# Nanobody side chains at the surface of a cupin protein

The target was a cupin domain-containing protein from Alphaproteobacteria.

Target sequence: MFVALALAAAQTAVPADLDAVVAAPRNHVVLLENDEVRVLQVTVAPGETEAIHEHRWPSVIHIQSWQPAEDVRYAVRNGRMVELSRTALPAGAPPPAIWSPREEPHAITNKGSAPFRLFRVELKRPPR

Starting nanobody, numbered sequentially along the chain: QVQLQESGGGLVQAGGSLRLSCAASRSLSSINFMNWYRQPPGMQRELVATILSGDITNYADSVKGRFTISRDRARNTVYLQMNSLKPEDTGVYYCNAIIFGEGPAGYAPYWGQGTQVTVSS

Predicted complex (target, then binder):
């Protein structure tokens, strides 16, 4: 009970910087970066939930290893994180390449028994 | 965008059968995951069955062996055949599609309006 309450309170605090590589560094490793792009290796271990983070640039995503997952989306309201949505992503084979716009704060939980892995190519200067 | 419309719900006695249909406004080949969910009275929505590209299927443990998800690509329709129905199968059944490459999250979920299934003892 006290542990659950303490965790909930900690999870509602808003970090100063929600950039994926700052807020969720265990899950977002920079592989390449220049003025045009930042390429991330994204990994979520079986049973792991990412720390809440955002993606500030639109991206091309390449799926390496898909696992069933839960994607929880958040907003910052009155200095606190508020859950907006919770989406179950079933086991399967999504397209190997996906366009992703900028993403509001979110956290993925890997519900599978193997790593959830993808490359994210962030476009620092997206077309107008 | 895709519109989903469920049909086939109703009242049935325990041990009976129903077939639910979900008509999609887009070709099923362009939809990555098609799912059936249900919401029992006073409970949260739960995943029942999934059908993917290549007709690969997955089921919740509570319905394995009794429910079958299938599709008819010519009719753009996904089915849930429900056999050996039990009172605990009562709830609103929703069709759901997940399409990657759309929406603010790099995917978009789409939901039907739901169809009521009531299993009486």

All structures and outcomes described here were predicted by computation, and none has been tested in the laboratory.

Candidate 1. The change of L to P at position 52, in CDR2 of the nanobody, was favored by the calculation. The leucine had rested against G92 in a target loop, and the proline did the same, so the contacts alone did not explain the gain. Glycine has no side chain and leaves its backbone exposed, which may suit a compact neighbor. This candidate became the parent, the design on which the next change was made.

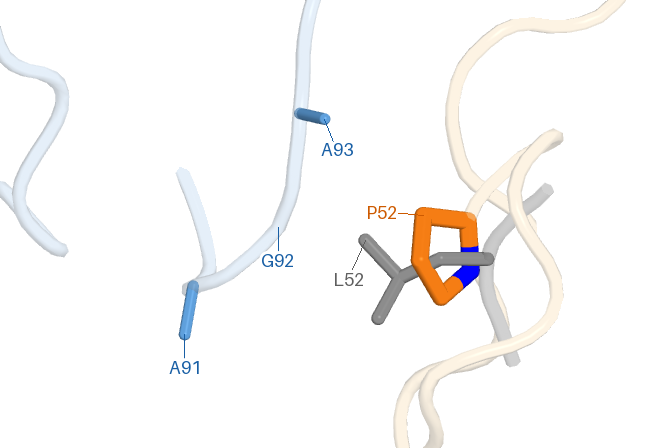
The L to P change at position 52 beside target A91, G92 and A93, with the old side chain in gray, the new one in orange and the target residues in blue. Here and below, any dashes link polar atoms that lie close in one sampled model; the text follows the consensus of the predictions, so the two can differ.

Candidate 2. With F changed to W at position 33, in CDR1, predicted binding was reduced. The phenylalanine had lain against target W66, P90, A91, G92 and P94. Tryptophan gave up A91, reached L89 and formed a hydrogen bond to the backbone of G92, while the backbone of nanobody A105 gained one to target R73. Nanobody F100, however, lost touch with target W66 and P95. The larger ring may have disturbed the neighboring packing by more than the new bonds could repay, and the parent was kept.

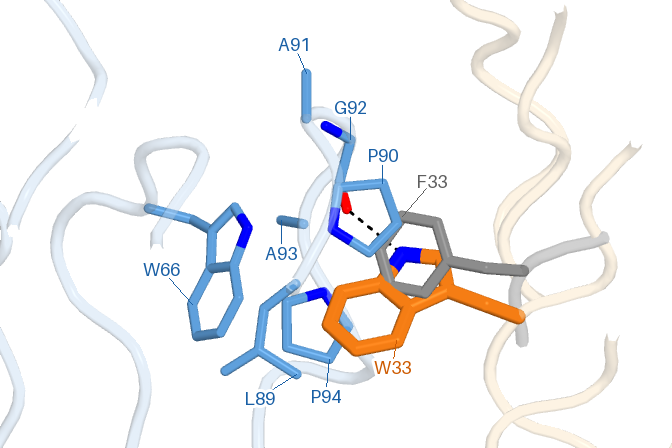
The F to W change at position 33, with target W66 and L89 to P94.

Candidate 3. Changing F to I at position 100, in CDR3, was strongly disfavored by the calculation. In the parent, the ring had nestled among target W66, P94, P95 and I98. With isoleucine, the model could not place the nanobody reliably, so no new contacts could be read. Aromatic faces pack well against proline and tryptophan, and a shorter, branched side chain probably could not substitute. F100 was retained.

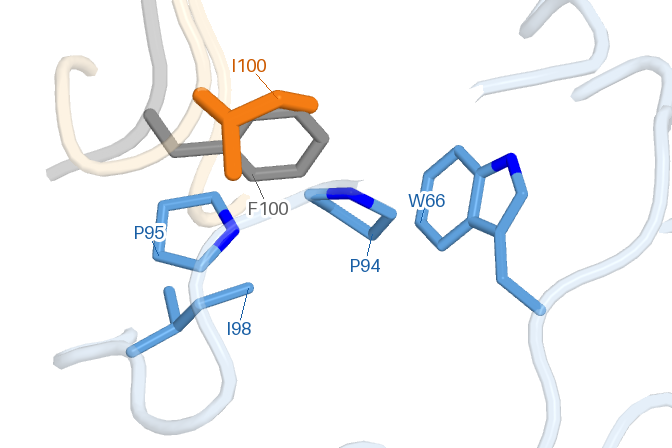
The F to I change at position 100, with target W66, P94, P95 and I98.

Candidate 4. A change of P to T at position 52 left predicted binding essentially unchanged. Threonine met target G92 as proline had, and the backbone of nanobody A105 gained a hydrogen bond to target R73 without evident benefit. Since threonine matched proline and leucine had done less well, compactness seemed a likelier requirement here than the rigidity of the proline ring. P52 stayed in the parent.

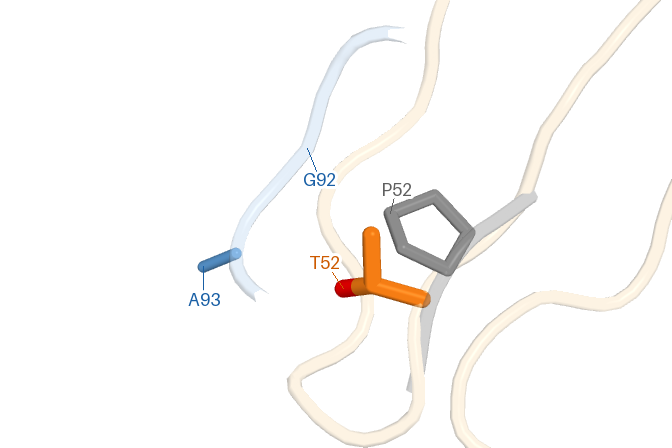
The P to T change at position 52, with target G92 and A93.

Candidate 5. The design with N changed to T at position 32, in CDR1, scored about level with the parent. Asparagine had touched target P95, whereas threonine touched both P94 and P95. At the same time, nanobody F100 lost its contact with P94. One residue's gain may have offset the other's loss, and the change was not carried forward.

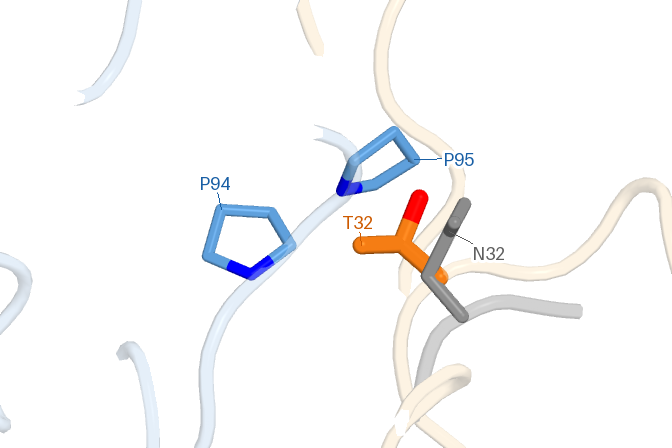
The N to T change at position 32, with target P94 and P95.

Candidate 6. When N was changed to H at position 32, predicted affinity rose. Histidine had the same partner as asparagine, target P95, so no additional contact accounted for the result. A plausible inference was that the flat imidazole ring made a better face for the proline than a small amide did. This design, carrying H32 and P52, became the parent.

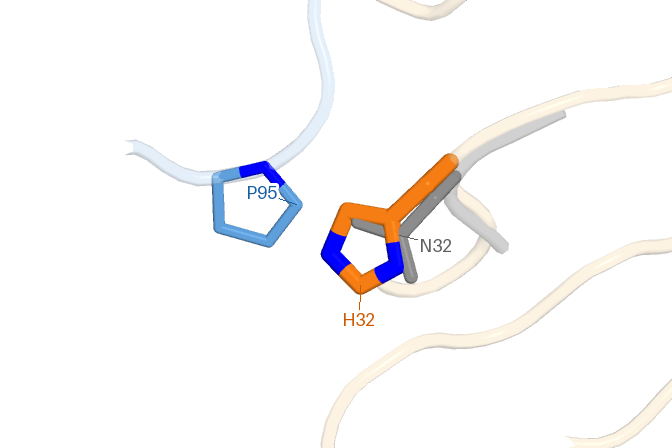
The N to H change at position 32, with target P95.

Candidate 7. The change of N to Y at position 58, in CDR2, was expected neither to help nor to hurt appreciably. Asparagine had only grazed target A91. Tyrosine lay against both A91 and G92, and nanobody F33 picked up a contact with target A93. The loop evidently had room for a ring beside it, but covering more of these small residues brought no clear return. The parent was unaltered.

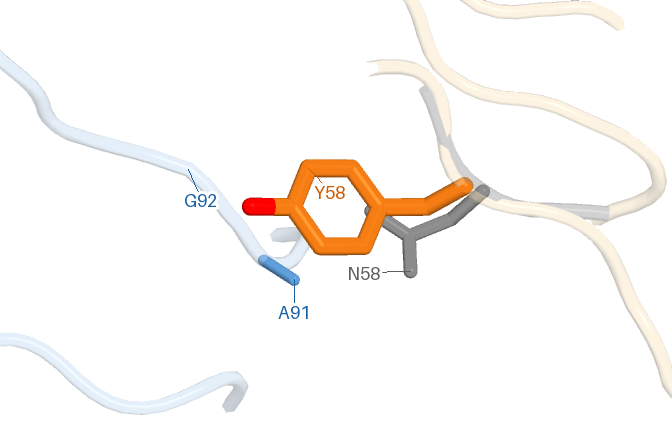
The N to Y change at position 58, with target A91 and G92.

Candidate 8. On changing H to M at position 32, predicted affinity fell sharply. Histidine had been confined to target P95, while methionine extended over P94, P95 and I98. All of these were also partners of nanobody F100, which now lost both prolines. The long, flexible side chain appeared to compete for the surface that F100 needed, a stronger form of the exchange seen with threonine. H32 was kept.

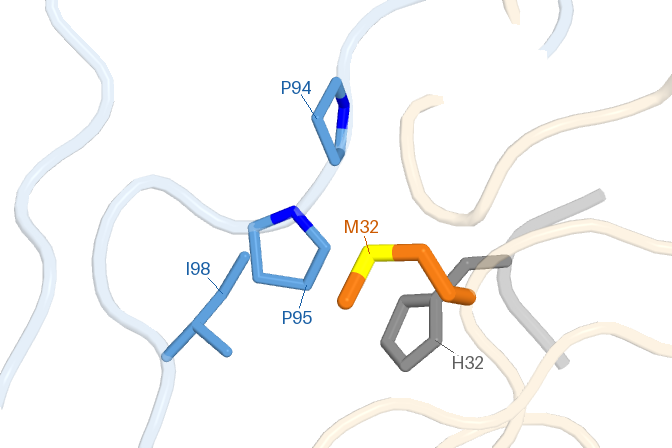
The H to M change at position 32, with target P94, P95 and I98.

Candidate 9. The design with F changed to V at position 33 scored far below the parent. Phenylalanine had bridged target W66 and the loop residues P90, G92 and P94, and with valine the calculation reached no dependable arrangement of the complex. Valine is also hydrophobic, but it was probably too short to span that surface. The change was discarded.

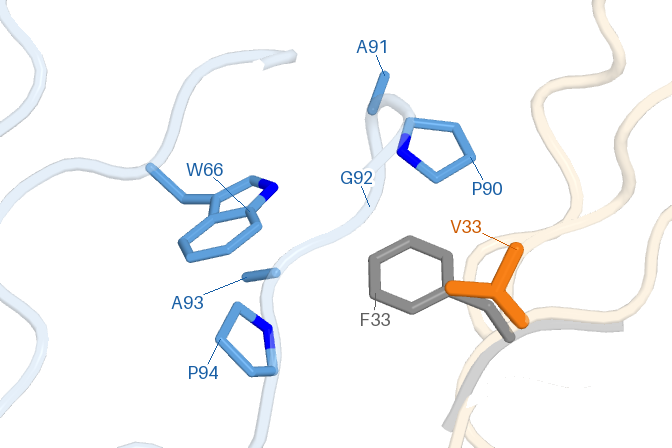
The F to V change at position 33, with target W66 and P90 to P94.

Candidate 10. Three changes were made together: S to T at position 53 and N to Y at position 58, both in CDR2, and G to W at position 106, in CDR3. Predicted binding was greatly improved. Serine 53 had brushed target A93, and threonine made no lasting contact; Y58 again covered target A91 and G92. Glycine 106 had merely skimmed target I98 to P101, whereas tryptophan settled against target I61, W66, L89, I98 and S100, although nanobody A105 lost contact with target R73. Filling this largely hydrophobic site was a plausible source of the gain, particularly as Y58 alone had been neutral, but this candidate could not separate the contributions. All three changes passed into the new parent.

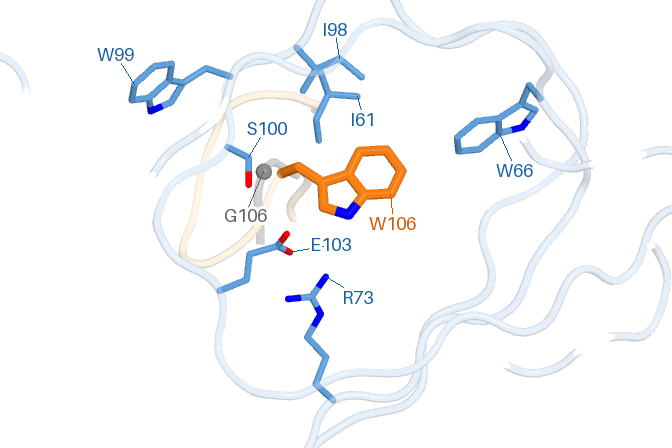
The G to W change at position 106, with target residues including I61, W66, I98 and S100.

Candidate 11. For the change of F to Y at position 33, the calculation predicted much weaker binding. Phenylalanine had contacted target W66 and the whole stretch from P90 to P94. Tyrosine formed hydrogen bonds to W66 and to the backbone of P90 and G92, but remained packed against only the latter two. Nanobody P52 also lost target G92, and nanobody I98 lost target P90. Accommodating the hydroxyl group seemed to cost close nonpolar packing, so that, as with tryptophan, new hydrogen bonds accompanied a poorer result. F33 remained.

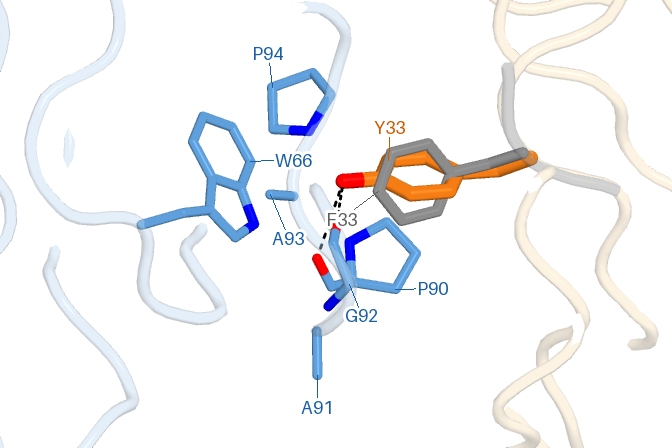
The F to Y change at position 33, with target W66 and P90 to P94.

Candidate 12. This design combined H to S at position 32 with two CDR3 changes, F to I at position 100 and P to E at position 104. Together they were expected to hurt considerably. Serine scarcely reached target P95, where histidine had rested, and isoleucine kept target P95 and I98 but lacked the ring's contacts with W66 and P94. Glutamate, like proline before it, only skirted target P101 and R102. Nanobody F33 also lost target A91 and G92, and nanobody P109 lost target T87. The outcome was consistent with the earlier cost of isoleucine at position 100, though it could not be assigned to one change. None was adopted.

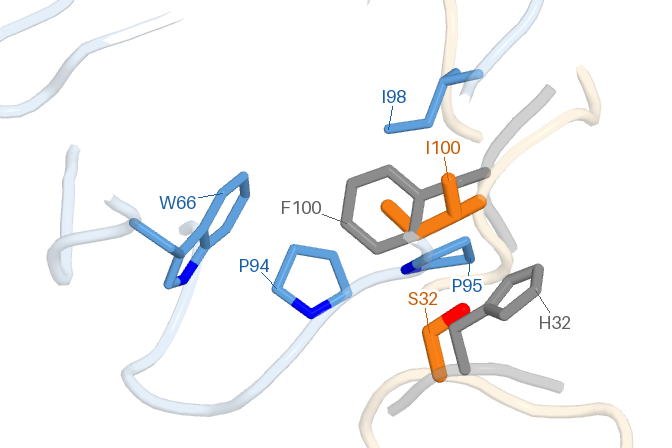
The F to I change at position 100 and the H to S change at position 32, with target W66, P94, P95 and I98.

Candidate 13. With I changed to L at nanobody position 98, in CDR3, the design scored above the parent. Both side chains touched target P90, and the only other difference was that nanobody F33 lost target A91, so the contacts offered no clear reason. Leucine branches farther from the backbone than isoleucine and may have fitted more comfortably against the proline. This candidate became the parent.

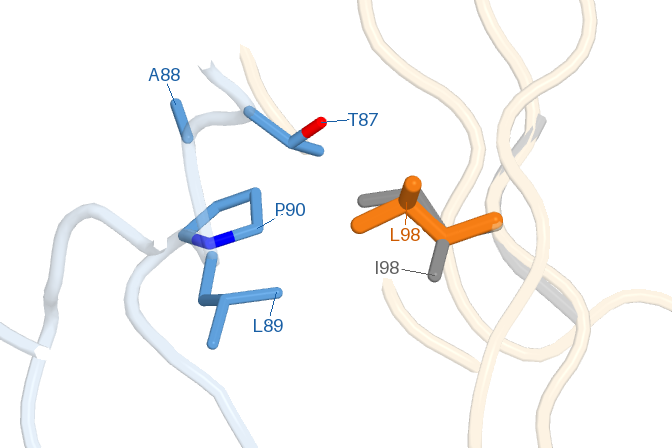
The I to L change at nanobody position 98, with target T87, A88, L89 and P90.

Candidate 14. The calculation heavily disfavored a change of Y to G at position 107, in CDR3. Tyrosine had lain across target D71, T87 and L89 and formed a hydrogen bond to D71; glycine held no stable contact. The neighbors rearranged: nanobody W106 exchanged target I98 and S100 for I63 and D71, nanobody A105 met target S100, and nanobody F100 lost target W66. The tyrosine thus appeared both to grip the target strands and to keep the rest of CDR3 in position. It was retained.

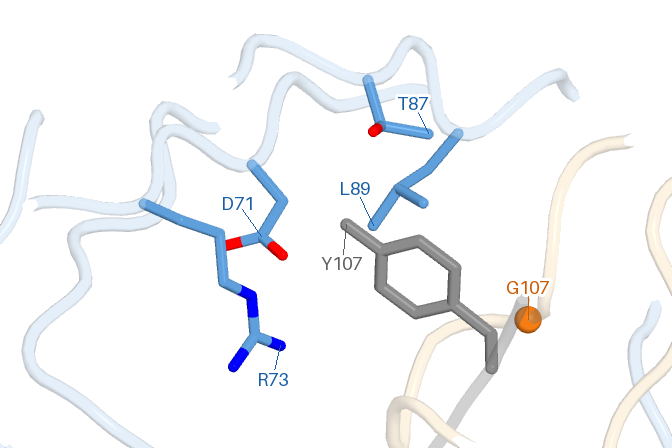
The Y to G change at position 107, with target D71, R73, T87 and L89.

Candidate 15. Changing W back to G at position 106 greatly reduced predicted binding. In the parent, the indole had contacted target I61, W66, L89, I98, S100 and E103, with a hydrogen bond to E103. Glycine made only glancing contact with target I98 to P101, and nanobody Y107 no longer packed against target D71. This reversal isolated the tryptophan and supported it as a major source of the gain in candidate 10. W106 was kept.

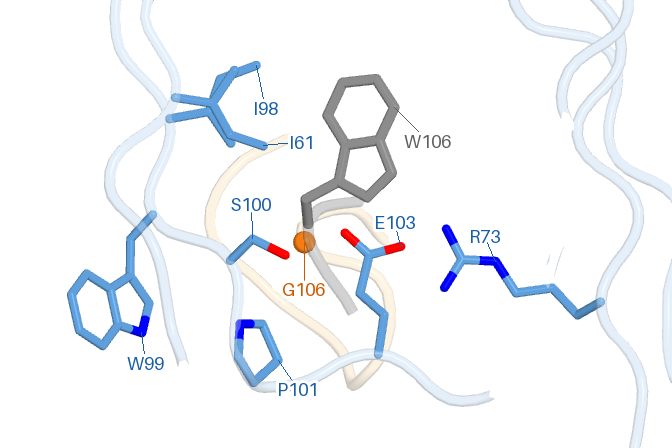
The W to G change at position 106, with target residues including I61, I98, S100 and E103.

Candidate 16. After a change of Y to P at position 107, predicted affinity dropped steeply. Proline preserved the contacts with target T87 and L89 but lost D71 and its hydrogen bond. Nanobody W106 gained a backbone hydrogen bond to target R73 while losing L89 and S100, and nanobody F100 lost target P95. Taken with the glycine result, this suggested that the position needed the reach of tyrosine, although the roles of its ring and hydroxyl were not separated. The parent stood.

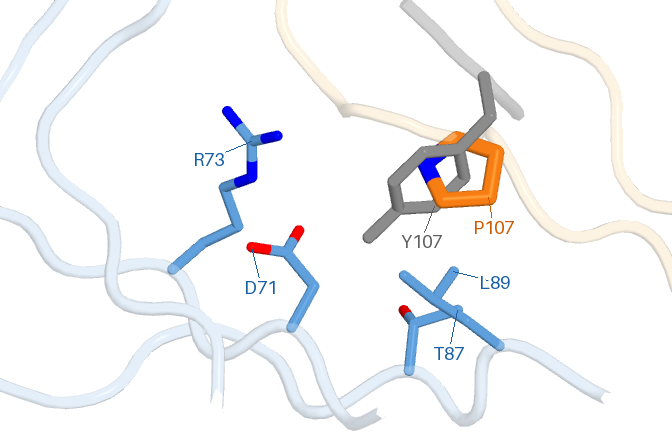
The Y to P change at position 107, with target D71, R73, T87 and L89.

The best design was candidate 13, which scored far above the starting nanobody and had a confidently predicted interface. It carried H32, P52, T53, Y58, L98 and W106 as its changes.

Final sequence: QVQLQESGGGLVQAGGSLRLSCAASRSLSSIHFMNWYRQPPGMQRELVATIPTGDITYYADSVKGRFTISRDRARNTVYLQMNSLKPEDTGVYYCNALIFGEGPAWYAPYWGQGTQVTVSS

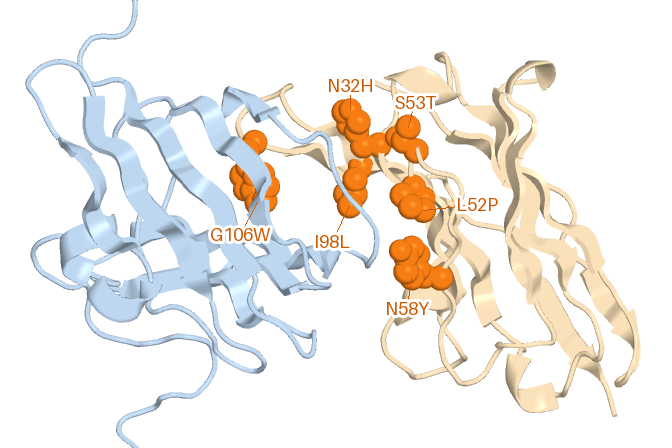
The whole final complex, with the target in pale blue, the nanobody in pale orange and the side chains that differ from the start as orange spheres.

For this target, the predictions favored an interface carried by four aromatic nanobody residues. F33 and F100 supplied nonpolar rings for target W66 and the proline-rich loop from P90 to P95. W106 filled the hydrophobic site around target I61, L89 and I98 while bonding to E103, and Y107 spanned target T87 and L89 to bond with D71. Around this core, the nanobody fared best with histidine at position 32, a compact proline or threonine at 52 and leucine at 98. Tyrosine at 58 was tolerated, and threonine at 53 was never tested alone.

The predictions argued against shrinking any of the four aromatic residues, enlarging F33 or giving it a hydroxyl, and placing a long side chain at position 32 that intruded on F100. Extra contacts and hydrogen bonds were not expected to help when they came at the expense of the packing of these rings.